Q: The target is a DUF7683 domain-containing protein from Kitasatospora, possibly a single domain of it: MIWVVLGFNRSDDELVVEWTLPPSFDEASAAELVGPWPDLIGSSFPLSDDQLPVIEELIGVKADGAQVSYFLEAQQGQHEVRSPRQST

The starting design is a 65-residue minibinder: SNFSQQEMRLLDSIQSQAPEGEDYYDRVMAAEEKAEKIAILQEFAEEFPEVEPLVDSLIDLLRAN

Here is the predicted structure of the unmutated complex.
Amino acid sequence: MIWVVLGFNRSDDELVVEWTLPPSFDEASAAELVGPWPDLIGSSFPLSDDQLPVIEELIGVKADGAQVSYFLEAQQGQHEVRSPRQST
Amino acid sequence: SNFSQQEMRLLDSIQSQAPEGEDYYDRVMAAEEKAEKIAILQEFAEEFPEVEPLVDSLIDLLRAN
């Protein structure tokens, strides 16, 4: 399980940001940032201007909330690909 | 797609947080006009107030485009 921030240019919907958050950012971190939701793992959440500084501090980036829409979401980690037999 | 990537992410999140609203989700997906999508979404938020913040964000995107 990894957490990512996706950024779309507001004017043309182009994906312009893909930030993988460090392993220290976990599900509890996400709930604190975007609030508790019934389906925190299965959804993508918009980040407001008040929330973006948390990401900027965490990974040392500069966000542009006026021009880019940012979303926080969980994704299946590529290192978590399992053999077909281990899960069943 | 009838929706931008930003719009689809919000719509999918709304459905995930309010799965009992699948009929509203299906109606929004089928709507062709922006005004129709917004009207259905407003009904969705009235019946499922818990998703109003996400619905408001989606309506804002629809109105901006």
């Amino acid at each position: 399980m990894i957490w990512v921030v996706l950024g779309f240019n507001r004017s043309d919907d182009e994906l312009v940001v893909e930030w993988t958050l460090p392993p220290s950012f976990d599900e509890a971190s996400a709930a604190e940032l975007v609030g508790p939701w019934p389906d925190l793992i299965g959804s993508s959440f918009p980040l407001s201007d008040d929330q973006l500084p948390v990401i900027e501090e965490l990974i040392g980036v500069k966000a542009d909330g006026a021009q880019v829409s940012y979303f926080l979401e969980a994704q299946q980690g590529q290192h978590e690909v399992r053999s077909p037999r281990q899960s069943t | 797609s009838n929706f931008s990537q930003q719009e689809m992410r919000l719509l999918d999140s709304i459905q995930s947080q309010a799965p009992e609203g699948e009929d509203y989700y299906d109606r929004v997906m089928a709507a062709e006009e922006k005004a129709e999508k917004i009207a259905i979404l407003q009904e969705f938020a009235e019946e499922f107030p818990e998703v109003e913040p996400l619905v408001d964000s989606l309506i804002d995107l629809l109105r901006a485009n």

Where do they meet?

A: The binder's first helix lies across target strand residues F8, S69, F71 and E73 and target loops carrying D13, W37, D39 and S43 through P46. From helix 4, binder L54 rests against target W37 and P46. All structures and outcomes here are computed, not measured.

Q: What does the binder mutation R9Y do?

A: R9, in helix 1, lies against target F8, S44 and F71 and forms a salt bridge with E73. With tyrosine, computed binding goes down. The variant cannot be placed reliably, but losing the charge pair is a plausible cause.

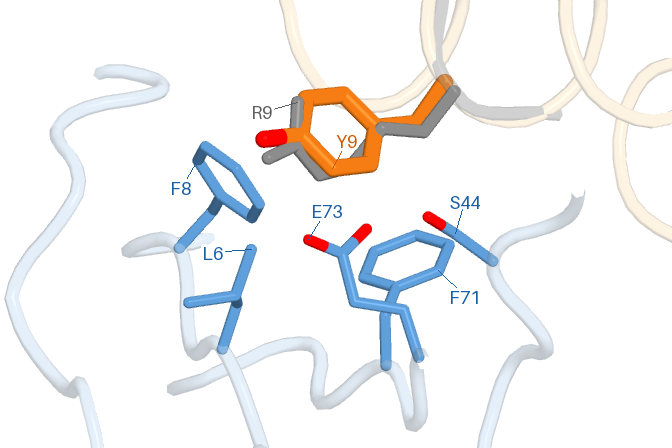
R9Y near target F8, F71 and E73, with the old side chain gray, the new one orange and target residues blue. Here and below, any dashes link polar atoms that lie close in one sampled model; the text counts only contacts that most of the models share.

Q: And Q5Y with R9S?

A: Besides replacing that arginine, this changes Q5 in helix 1, which touches target F8 and hydrogen-bonds to the backbone of D13. Predicted affinity decreases sharply. No dependable complex emerges, and the blame cannot be divided between the mutations.

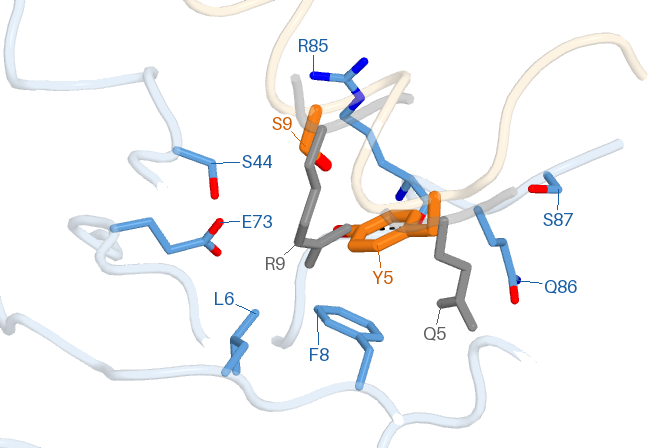
Q5Y and R9S, with target residues including F8, S44 and E73.

Q: What about S16E?

A: S16, further along helix 1, hydrogen-bonds to target D39 and S43. Computed binding is essentially unchanged. Glutamate touches D39 despite their like charges, and binder S57 gains contact with target P46. The serine's hydrogen bonds may contribute little.

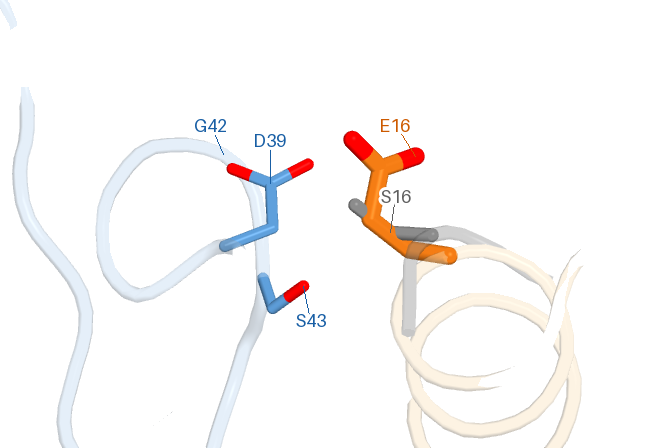
S16E beside target D39, G42 and S43.

Q: How do Q17M and E50K fare together?

A: Q17, in helix 1, sits against target W37 and hydrogen-bonds to S43 and the D39 backbone; E50, in helix 4, only grazes W37. The pair is disfavored by the calculation. Its placement is uncertain, though methionine lacks the amide that makes those bonds.

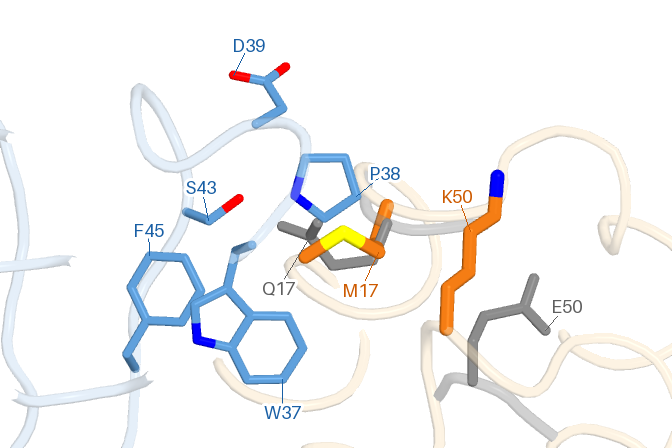
Q17M and E50K near target W37, P38, D39 and S43.

Q: What happens with Q6W and S13T?

A: Both are in helix 1. Q6 contacts target F8 and F71 and hydrogen-bonds to D13, S69 and the N9 backbone, while S13 bonds to the backbone of target S44. Predicted affinity holds about level. Tryptophan loses the hydrogen bonds but spreads over target F8, R10, D13, S69 and F71. Threonine keeps its bond and nestles against target S43, S44 and F45, and binder Q17 also reaches F45. Added packing may offset the lost bonds.

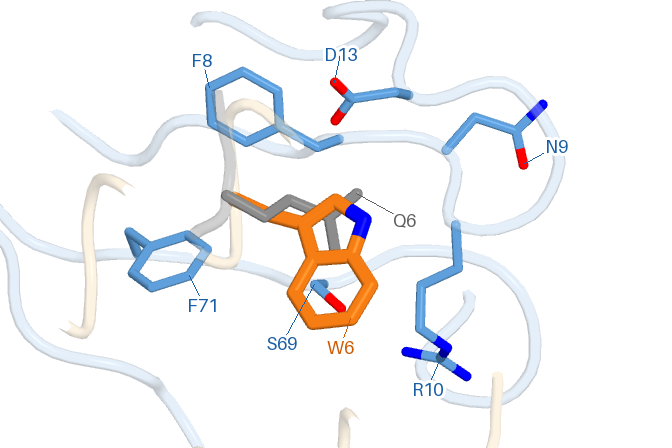
Q6W among target F8, R10, D13, S69 and F71.

Q: And Q5N?

A: This shortens the glutamine that meets target F8 and D13. The calculation has no real preference, so the start remains the incumbent. Asparagine touches both residues and still hydrogen-bonds to D13, suggesting that either amide serves.

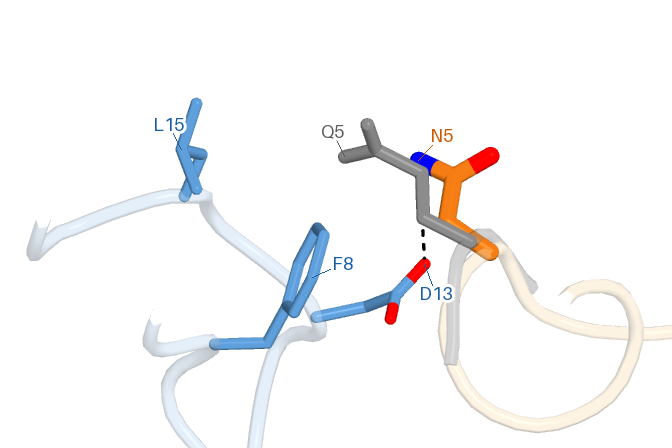
Q5N beside target F8, D13 and L15.

Q: What if Q5A accompanies Q17M?

A: That removes the amide bonding to target D13 and the one bonding to D39 and S43. Computed binding goes down steeply. The model offers no trustworthy arrangement, perhaps because the helix loses a polar anchor at each end.

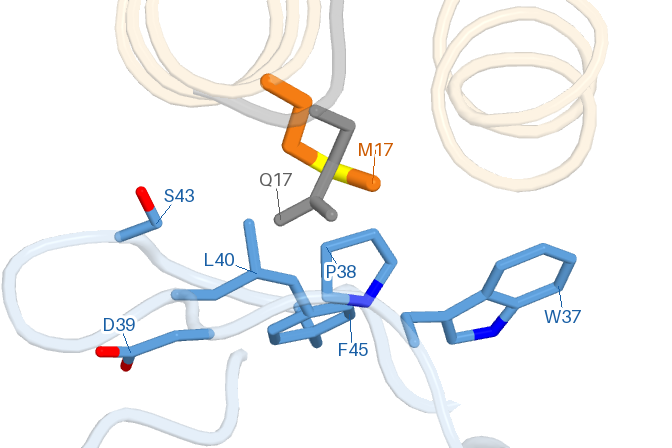
Q17M, from the variant with Q5A, near target W37, D39 and S43.

Q: And S4Y with Q17M?

A: S4, in the loop before helix 1, leans on target D13, and Q17 again gives up its bonding amide. This variant is expected to be a much weaker binder. Its contacts are unresolved, so crowding by tyrosine is only a guess.

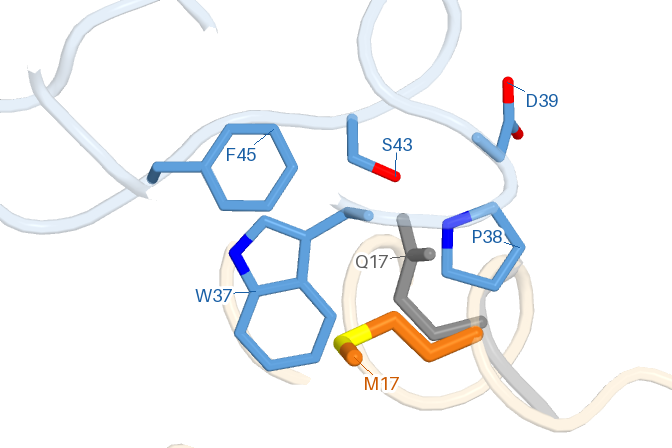
Q17M near target W37, D39 and S43, with the variant laid onto the earlier design's pose.

Q: What does Q17M do alone?

A: Only the glutamine facing target W37, D39 and S43 changes, and predicted affinity decreases. Again there is no reliable placement. Methionine suffices for a loss, probably through the missing hydrogen bonds. The steeper falls alongside Q5A and S4Y suggest that each adds harm, whereas E50K adds no obvious cost.

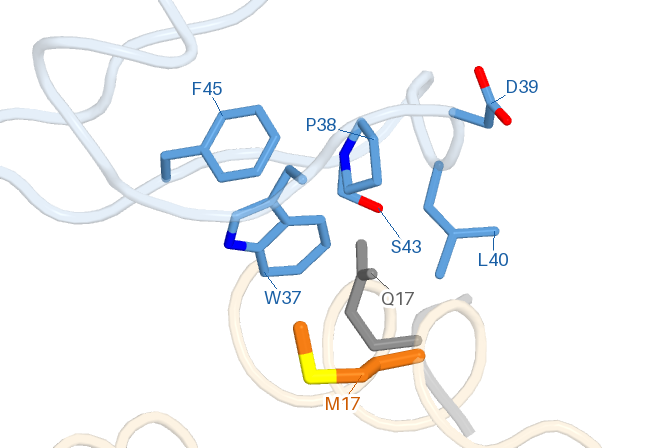
Q17M alone, near target W37, D39, S43 and F45.

Q: How about S13L with S16N?

A: These serines hydrogen-bond to the target loop, S13 to S44 and S16 to D39 and S43. The variant is strongly disfavored by the calculation. No clear binding geometry appears. Leucine may be too bulky so near the target backbone, but neither mutation is isolated.

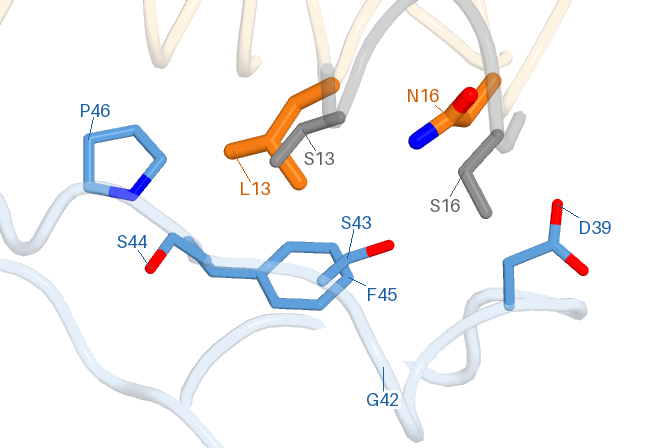
S13L and S16N along target D39, S43, S44 and F45.

Q: What comes of S16A with E50H?

A: This removes the hydroxyl bonding to target D39 and S43, and the glutamate brushing W37. Computed binding goes up, and both mutations carry forward in a new incumbent. Alanine only skims D39 and S43, while histidine settles against target P38. That ring contact, or less negative charge near an acidic loop, may help, though neither mutation can claim the credit alone.

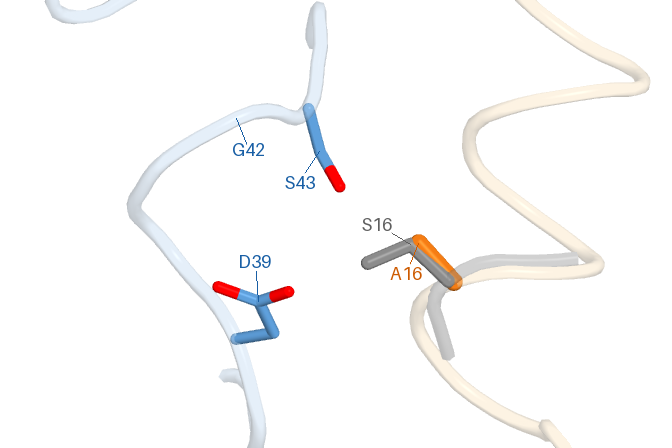
S16A beside target D39, G42 and S43.

Q: What about E22K on that incumbent?

A: E22, in helix 2, has no lasting contact with the target. Predicted affinity stays much the same. Lysine makes none either, which probably explains why the charge reversal is tolerated.

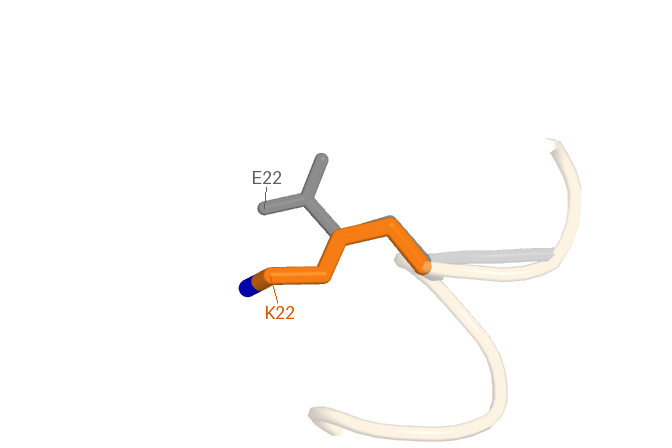
E22K, with no target residue close enough to draw.

Q: And Q17R?

A: Q17 still lies against target W37 and bonds to D39 and S43. Arginine is expected to make a far weaker binder. The complex is too uncertain to read, but the longer side chain may not fit, however attractive the negative charge on D39 looks.

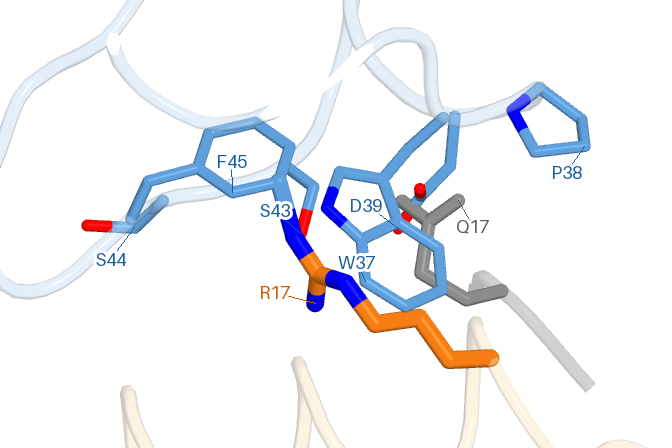
Q17R near target W37, D39, S43 and S44.

Q: How do S4R and S13Y fare?

A: S4 touches target D13, and binder S13 bonds to the backbone of target S44. Predicted affinity decreases greatly, and no convincing placement is found. As with S13L, bulk at position 13 is a suspect, but again a second mutation clouds the matter.

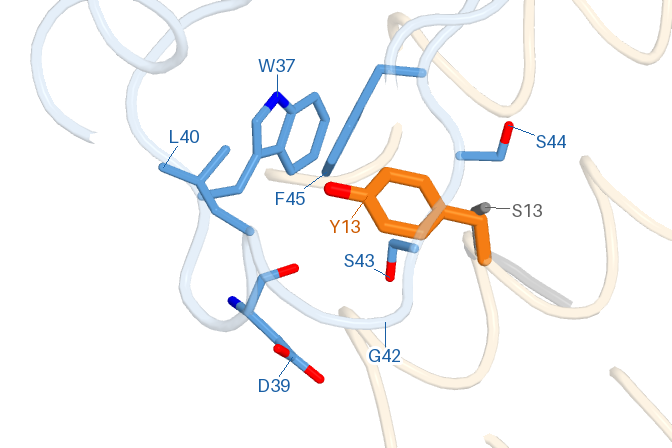
S13Y near target S43, S44 and F45, with the variant laid onto the earlier design's pose.

Q: What does L10F do?

A: L10, in helix 1, makes hydrophobic contact with target P46 and F71. Computed binding goes down by a wide margin. The ring's position cannot be established; it may be too large and rigid for the space leucine fills.

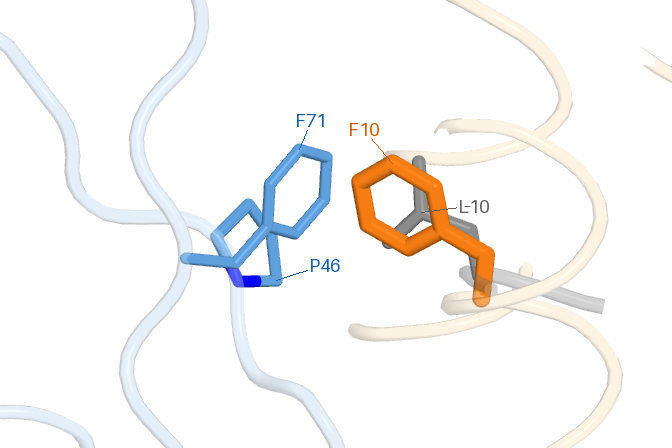
L10F beside target P46 and F71.

Q: And Q15L with A30Q?

A: Neither Q15 in helix 1 nor A30 in helix 2 consistently meets the target. Computed binding hardly moves, and the incumbent stays. The replacements also remain out of contact, the likely reason they matter so little.

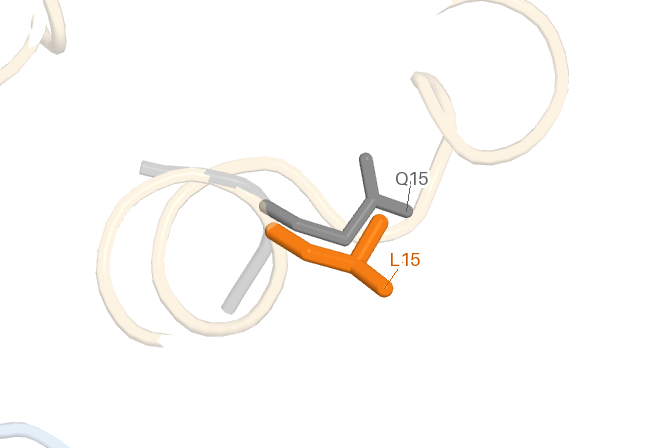
Q15L, with no target residue near enough to show.

Q: What about Q17N?

A: This shortens the glutamine that contacts target W37, D39 and S43 by one methylene. Predicted affinity increases greatly, making this variant the incumbent. Asparagine keeps the hydrogen bonds to S43 and the D39 backbone, still touches W37 and adds target P38. Binder A16 now rests on D39, and binder L54 reaches target F45. The shorter amide probably lets the surfaces sit closer while preserving bonds that methionine and arginine are ill suited to make.

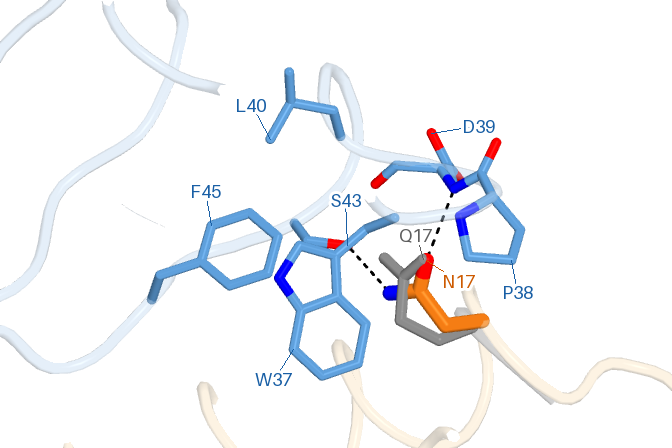
Q17N among target W37, P38, D39 and S43.

Q: What happens with Q5I and H50L?

A: Q5 contacts target F8 and bonds to D13, while H50 lies on target P38. Against the new incumbent, the pair is heavily disfavored by the calculation. Isoleucine still touches F8 and D13 but loses the side-chain hydrogen bond, and leucine contacts target W37 and P38. Binder R9 and S13 lose their packing against target S44 and S43, respectively, hinting that helix 1 shifts.

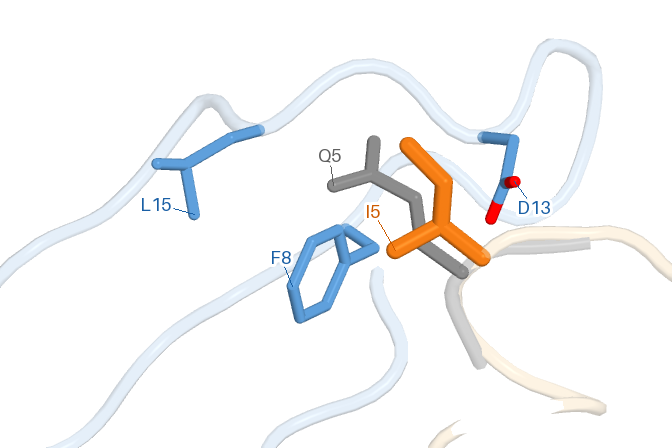
Q5I, from the variant with H50L, beside target F8, D13 and L15.

Q: And Q5I by itself?

A: H50 stays, and only the glutamine at target F8 and D13 changes. Computed binding again goes down sharply, so the loss does not require H50L. Isoleucine keeps its packing and its backbone bond to D13, but its side chain cannot hydrogen-bond. Binder S4 loses contact with D13, binder Q6 loses its backbone bond there, and binder R9 leaves target S44. Since asparagine is tolerated, an amide here probably holds the start of the helix in place.

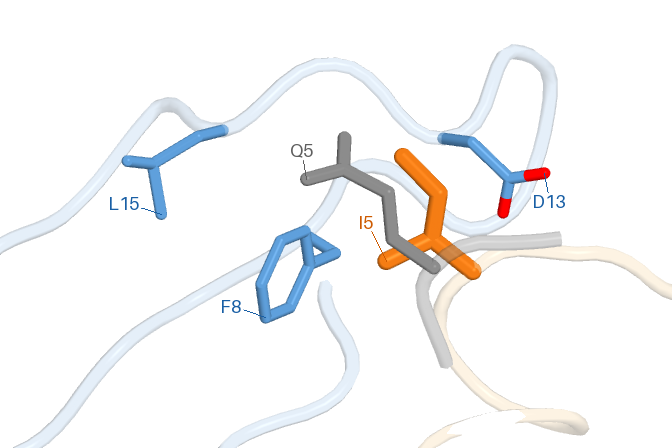
Q5I alone, beside target F8, D13 and L15.

Q: Which design comes out best overall?

A: The one carrying S16A, Q17N and E50H, which has a confidently modelled interface and is expected to be a much stronger binder than the start: SNFSQQEMRLLDSIQANAPEGEDYYDRVMAAEEKAEKIAILQEFAEEFPHVEPLVDSLIDLLRAN

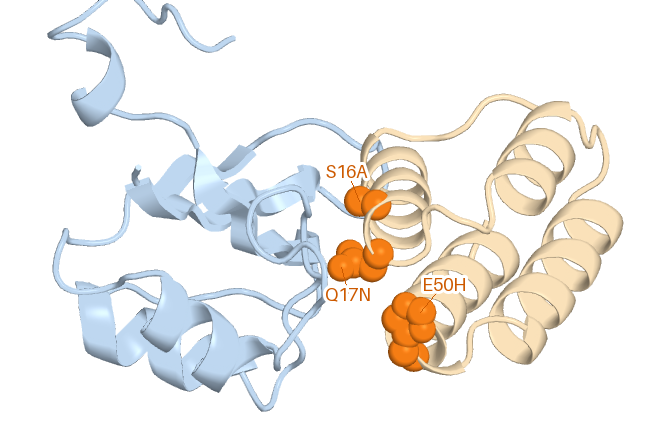
The whole final complex, target pale blue and binder pale orange, with side chains that differ from the start as orange spheres.

Q: What does this target want from a binder?

A: The predictions favor a helix anchored by an amide near each end: glutamine or asparagine at position 5 for target D13, and especially asparagine at 17 for target S43 and the D39 backbone. Between them, they favor arginine at 9 opposite target E73, leucine at 10 against target P46 and F71, and probably a small hydroxyl side chain at 13 for the backbone of target S44. Alanine at 16 and histidine at 50 are favored as a pair, with binder L54 covering target W37, F45 and P46. Position 6 appears more accommodating, and changes away from the interface do little.

The calculations argue against isoleucine at 5, aromatic rings at 9 or 10, and methionine or arginine at 17. Bulky residues at 4 and 13 also look unfavorable, though that evidence comes only from paired mutations.